# Mutating a nanobody against a threonine/serine exporter-like protein

The surface covered by this nanobody is mostly a stretch of β-strands, with an adjoining loop and the edge of a helix. It belongs to a threonine/serine exporter-like N-terminal domain-containing protein from Lachnospiraceae, and the sequence may represent just one domain. All structures and binding outcomes here are computed, and none is measured.

Target: MENEDKKVLDLSMEAGRILLDAGAEIFRVEETIKRIAMAFGIEKCSPFVMSTGIFLTAENEEGEMYASVKHIPIQGAKLHRIAAVNQLSREIVEGKYTIEEAEKKTGRN

Starting nanobody: EVQLVESGGGLVRAGGSLRLSCAASLRFSSSYVYLFGWFRQDPGKEREFVAAITWNGGSTSYPDSVKGRFTISKDNARNAVYLQMNNLKPEDTAVYYCAVIVTRRGTLERSAYWGQGTQVTVSS

In silico complex, binder last:
Amino acid sequence: MENEDKKVLDLSMEAGRILLDAGAEIFRVEETIKRIAMAFGIEKCSPFVMSTGIFLTAENEEGEMYASVKHIPIQGAKLHRIAAVNQLSREIVEGKYTIEEAEKKTGRN
Amino acid sequence: EVQLVESGGGLVRAGGSLRLSCAASLRFSSSYVYLFGWFRQDPGKEREFVAAITWNGGSTSYPDSVKGRFTISKDNARNAVYLQMNNLKPEDTAVYYCAVIVTRRGTLERSAYWGQGTQVTVSS
């Protein structure tokens, strides 16, 4: 797995983690993960989201498989965090950030 | 078609150890990626991720709450996944479930299969 592909998938997982931790619906979390990965060039991404964990399988252009898991402890709904991640997700899909810029924005949440 | 059967649960005192087993009734194929996991659930709560292992590479993942105490492993010959639980605490009390996420290479279609669960009770 190339370092850049891992960064994209880690970003996607982190965005999903923030949404899930903030109480977002599972369907929304899976959709956001896919959209962010797609925006940075990873079209083959299969998230499986549970309320306390995210499982991600992805395939890069070379056919290499990535599989990862993140644990998400539930701390109740935080609507301002959901709104912030949703806005960041829209901006990423619109192409407003490099992967490094997006990483910095998720790291402050 | 995929069946997972957990065993090894029981009652143990705090500080003790327990080993869970998950026997998988499946034929592994290079056309799929298999991600096995252990999960646990208290009554009235949602399932919590405990450990995961990739079947092909053996790469593992744990939440901080169990890291260093729990170890997931696999046995290719027995088609089995294990969870070694050391230094058990009362908060580890739960029903423990084995799961496998089966993902088809190329299309990335996925299916998740769950076992029926095995009770672990840790007394003080």

Residues are numbered sequentially along each chain, without an antibody numbering scheme. Each round mutates the parent, the best nanobody so far, and is judged against it.

## Round 1: R110→Y

R110 in CDR3 forms a salt bridge with the target's E30, hydrogen-bonds to its P47 backbone and rests on its F48. Tyrosine is a predicted loss. The model cannot place the mutant with confidence, so its contacts are unknown. A rigid, neutral ring may suit this site less than a flexible, positive chain.

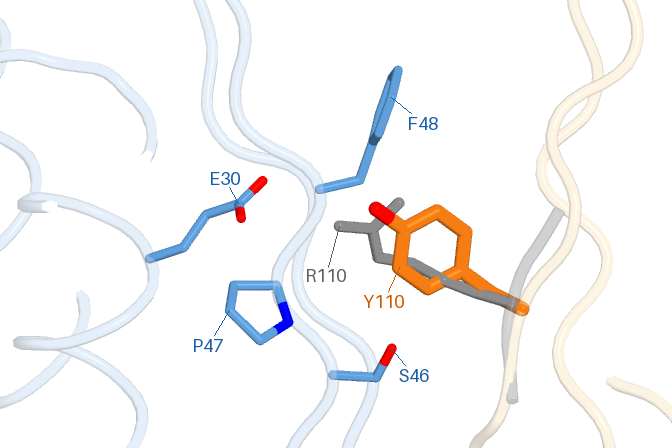
R110→Y near the target's E30, P47 and F48, with the old side chain gray, the new one orange and target residues blue. Throughout, dashed lines are the polar contacts of just the one model drawn; the description keeps to bonds found in a majority of the models.

## Round 2: V33→L/R110→K

V33 in CDR1 touches the target's M65, while R110 engages its E30, P47 and F48. The pair is predicted to be tolerated, though the parent stays. L33 adds the target's T57, and K110 keeps the P47 hydrogen bond and F48 contact without bridging to E30. That bridge may be dispensable, although a new one between the nanobody's R105 and the target's E59 could be compensating.

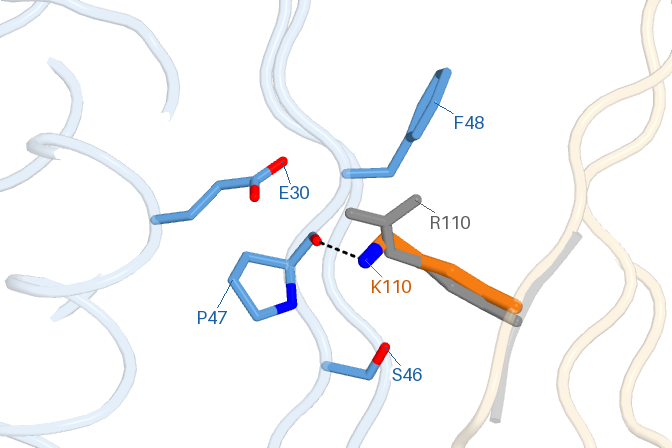
R110→K beside the target's E30, P47 and F48.

## Round 3: T54→M

T54 in CDR2 lies against the target's A67. Methionine leaves predicted binding about the same and is not kept. It reaches the target's M65 and Y66 as well, but the nanobody's F49 loses a backbone hydrogen bond to the target's T52. Extra reach here apparently brings no net benefit.

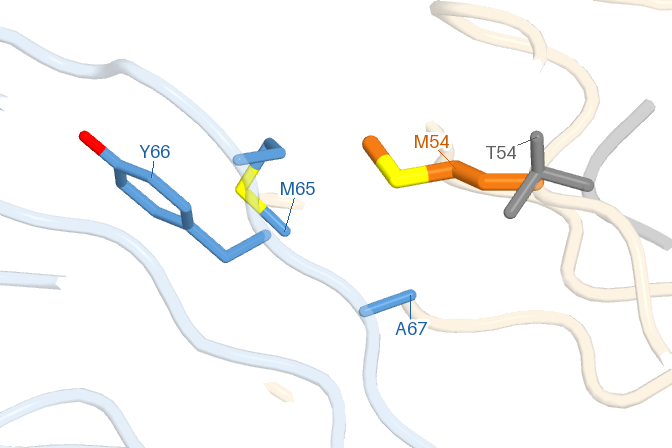
T54→M with the target's M65, Y66 and A67.

## Round 4: I101→Q

I101 in CDR3 sits against the target's F48 and F55. With glutamine, the nanobody is less likely to bind, by the model. No reliable binding arrangement emerges. A polar amide between these aromatic rings would probably give up water without finding hydrogen-bond partners.

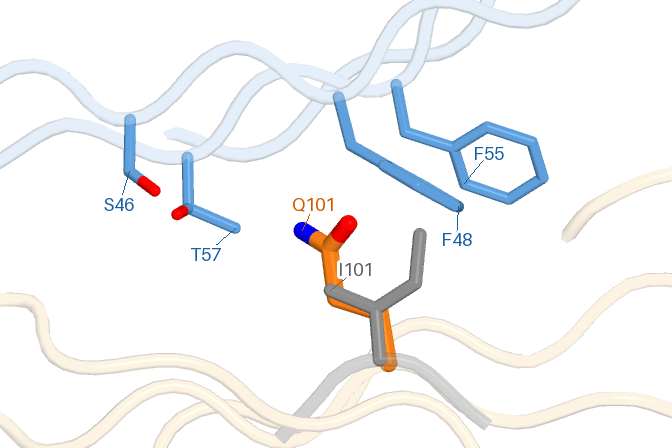
I101→Q near the target's F48 and F55.

## Round 5: S61→F

S61 in CDR2 touches the target's V69 and hydrogen-bonds to its backbone. The mutation gives a large predicted gain and is carried forward. F61 gives up the hydrogen bond and lies across the target's S68 and V69. Covering this strand with a broad nonpolar ring seems worth more than serine's small polar contact.

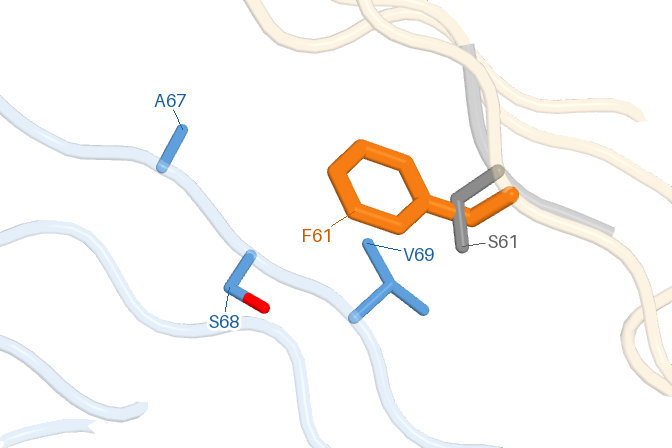
S61→F alongside the target's A67, S68 and V69.

## Round 6: L35→Y

L35 in CDR1 contacts the target's F55 and V69. The tyrosine variant is a far poorer predicted binder. Its position on the target is too uncertain to assign contacts. The space between the two proteins may be too tight for the ring, or too nonpolar for its hydroxyl.

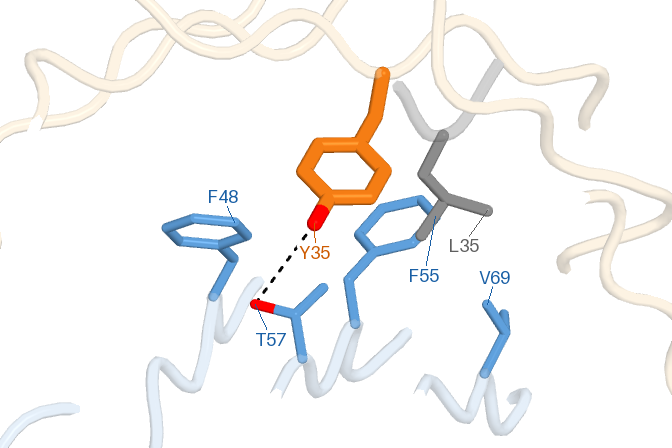
L35→Y near the target's F55, T57 and V69.

## Round 7: V33→W/T103→L

In the parent, V33 meets the target's T57 and M65, and T103 in CDR3 also meets T57. Together the mutations make no clear predicted difference, and neither is kept. W33 touches only M65, while L103 stays on T57. Contacts elsewhere are both gained and lost, suggesting that the added bulk merely rearranges the fit.

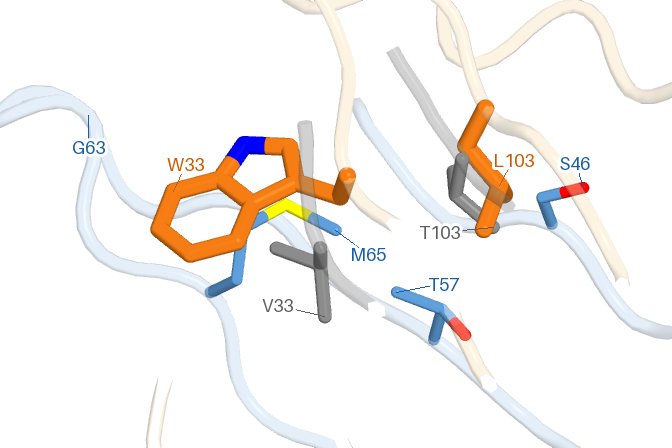
V33→W/T103→L around the target's T57 and M65.

## Round 8: L108→M/A112→V

Both positions are in CDR3. L108 touches the target's K44, S46 and T57, with a backbone hydrogen bond to S46, and A112 touches its F48. This combination is predicted to be advantageous and becomes the parent. M108 keeps leucine's contacts and extends to the target's A58, E59 and M65. V112 remains on F48, and the nanobody's R105 gains a salt bridge to E59. Methionine's flexibility and valine's larger nonpolar surface could each help, but their effects are not separated.

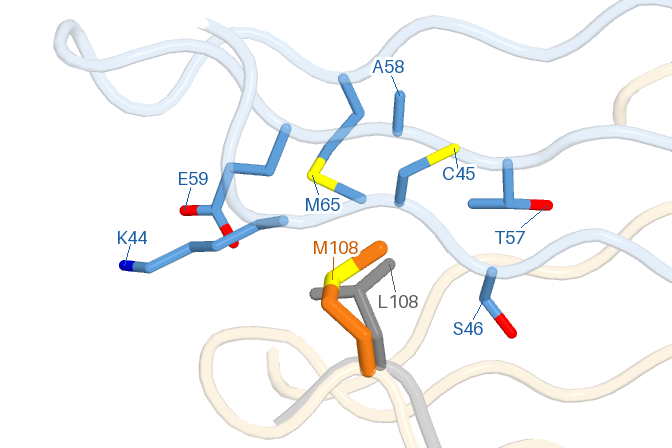
L108→M among the target's K44, S46, T57, A58, E59 and M65.

## Round 9: T103→R/R105→I

T103 rests on the target's T57. R105, also in CDR3, pairs with the target's E59, hydrogen-bonds to its G63 backbone and touches its M65. The result is a predicted loss. R103 takes over the E59 salt bridge and hydrogen-bonds to T57, but I105 only grazes the target, and the nanobody's M108 loses contact with the target's S46, T57 and A58. Relocating the charge appears to disturb the loop's fit, though either mutation could be responsible.

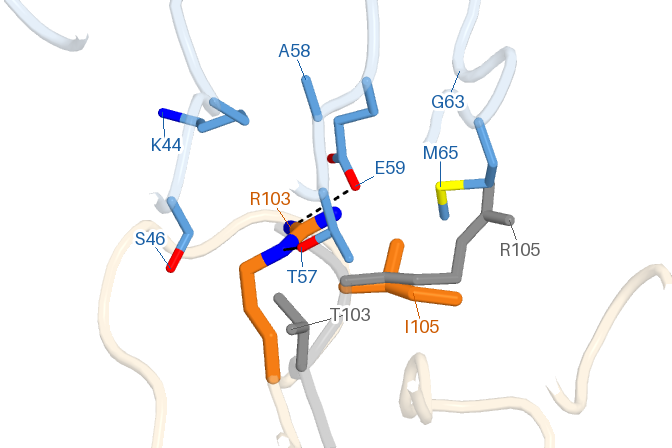
T103→R/R105→I near the target's T57, E59, G63 and M65.

## Round 10: L35→I

L35 still lies against the target's F55 and V69. Isoleucine is predicted to be tolerated, without displacing the parent. I35 keeps F55 and trades V69 for the target's A67. The nanobody's A52 and T54 gain contact with V69 and A67 respectively, while its R105 loses the salt bridge. Unlike tyrosine, an aliphatic side chain of leucine's size seems to fit.

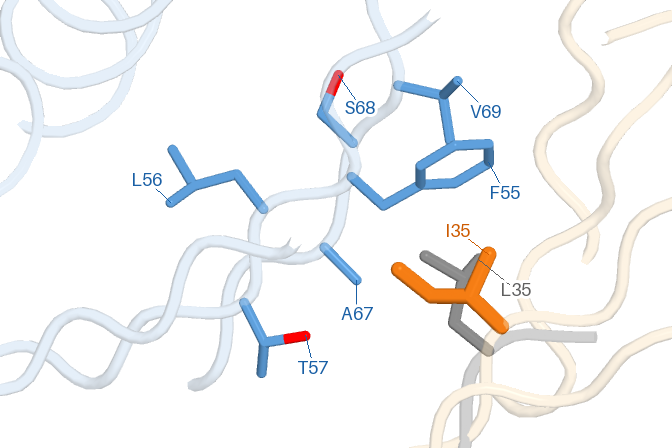
L35→I with the target's F55, A67 and V69.

## Round 11: F61→R

F61 covers the target's S68 and V69. Arginine makes a poorer predicted binder. R61 retains only V69 and forms no salt bridge, and the one from the nanobody's R105 disappears too. A flexible, charged chain probably covers this strand less well than the ring.

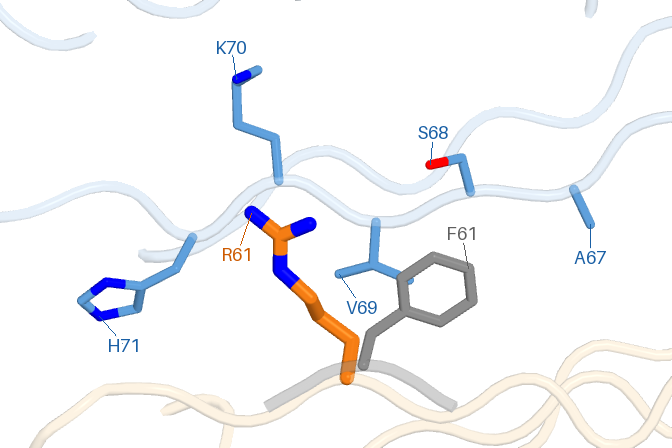
F61→R beside the target's S68, V69, K70 and H71.

## Round 12: R104→S

R104 in CDR3 has no lasting contact with the target. By the model, the serine variant is about as likely to bind, and the parent stands. S104 also stays clear of the target, which probably explains why removing the charge matters so little.

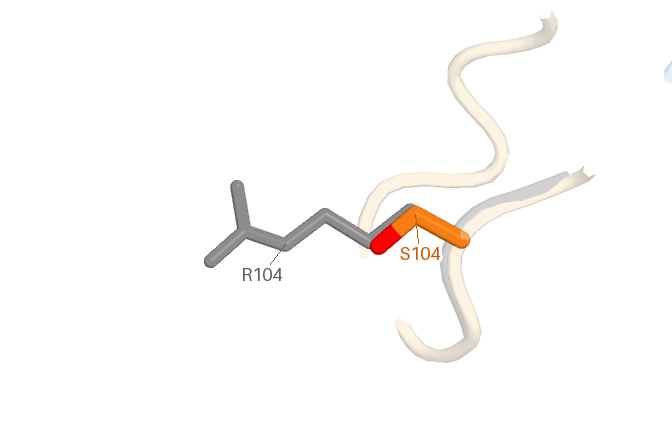
R104→S, with no target residue close enough to be drawn.

## Round 13: F61→L/M108→F

F61 lies on the target's S68 and V69, while M108 spans its K44, S46, T57 to E59, and M65. A large predicted loss follows. L61 no longer reaches S68. F108 adds the target's C45 but loses A58, M65 and the backbone hydrogen bond to S46, and the nanobody's G106 loses its backbone bond to E59. Less coverage at 61 and a stiff ring at 108 may both contribute.

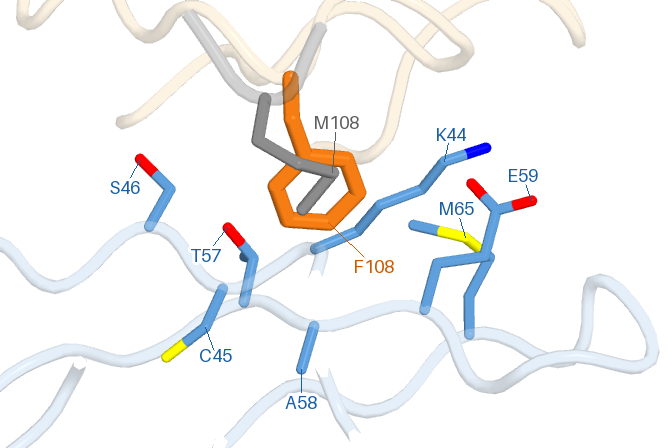
M108→F among the target's K44, C45, S46, T57 and E59.

## Round 14: F61→Y/R105→F

F61 contacts the target's S68 and V69, and R105 engages its E59, G63 and M65. The pair is predicted to be damaging. Y61 preserves the ring's contacts and adds a hydrogen bond to the target's A67 backbone. F105 touches E59 and M65 but can form neither of arginine's polar bonds. That points toward position 105, as in round 9, although a cost from the tyrosine hydroxyl cannot be excluded.

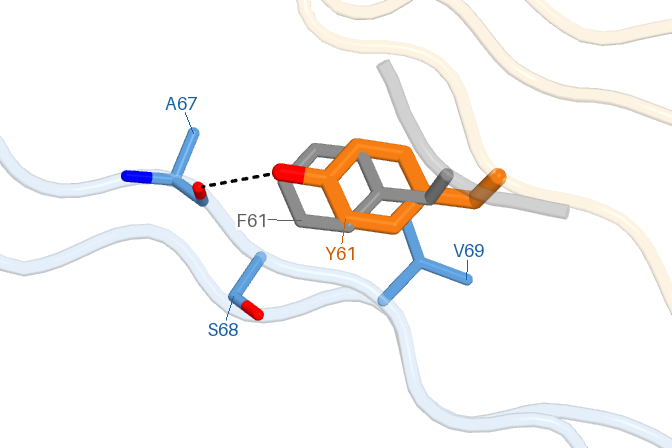
F61→Y alongside the target's A67, S68 and V69.

## Round 15: F61→M/I101→V

F61 rests on the target's S68 and V69, and I101 on its F48 and F55. The double mutant is far less likely to bind, by the model. M61 keeps only S68, V101 keeps only F48, and the nanobody's F49 loses its backbone bond to the target's T52. Both replacements stay hydrophobic, so size and shape probably matter, but the cost cannot be divided between them.

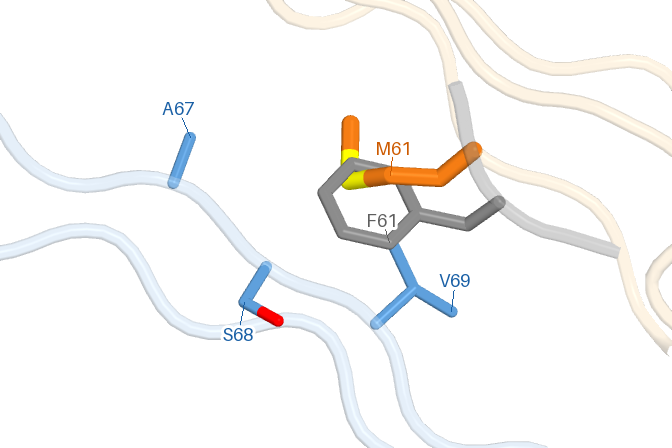
F61→M near the target's A67, S68 and V69.

## Round 16: L35→I/T54→V

L35 contacts the target's F55 and V69, while T54 only brushes its A67. The outcome is a predicted gain, and both mutations are kept. I35 meets F55 and A67, V54 settles against A67, and the nanobody's A52 picks up V69, although its R105 loses the salt bridge. Since L35→I alone was neutral on this parent, valine appears to make the difference, by itself or with I35. Replacing threonine's hydroxyl with a methyl plausibly suits the small, nonpolar A67.

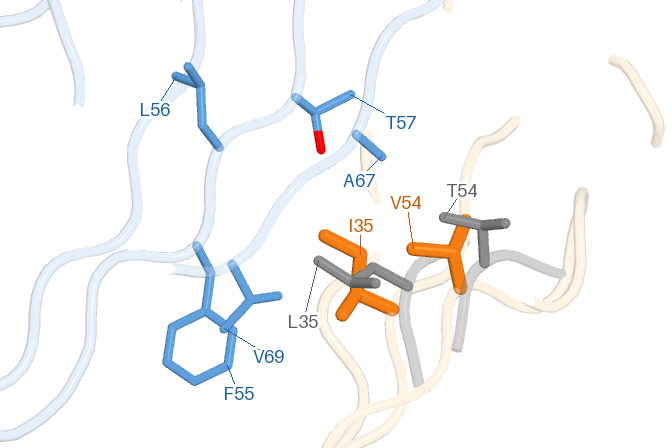
L35→I/T54→V with the target's F55, A67 and V69.

## The final design

The best design carries L35→I/T54→V/S61→F/L108→M/A112→V. It is a far better predicted binder than the start, and its interface is modelled with confidence.

Final nanobody: EVQLVESGGGLVRAGGSLRLSCAASLRFSSSYVYIFGWFRQDPGKEREFVAAIVWNGGSTFYPDSVKGRFTISKDNARNAVYLQMNNLKPEDTAVYYCAVIVTRRGTMERSVYWGQGTQVTVSS

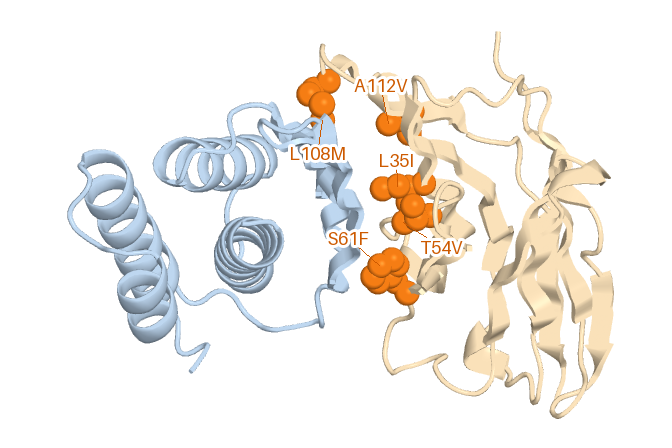
The final complex, with the target pale blue, the nanobody pale orange and side chains that differ from the start as orange spheres.

## What the target wants

The predictions favor close-fitting nonpolar side chains across the target's F48, M50, F55, A67 and V69. The nanobody meets this patch with I35, V54, I101 and V112, supported by its unmutated framework residues F39, F49 and W114. The clearest single gain is phenylalanine at 61, over the target's S68 and V69, and every variant that replaces it is predicted to fare worse.

In CDR3, the model favors a flexible aliphatic residue at 108 that preserves the backbone bond to the target's S46, and arginine or perhaps lysine at 110. Arginine also appears preferable at 105, perhaps for its hydrogen bond to the target's G63, since the E59 salt bridge comes and goes. Positions 33 and 104 look permissive.

The predictions argue against tyrosine at 35 or 110 and glutamine at 101. On the weaker evidence of paired mutations, they also discourage valine at 101, phenylalanine at 108 and hydrophobic replacements at 105.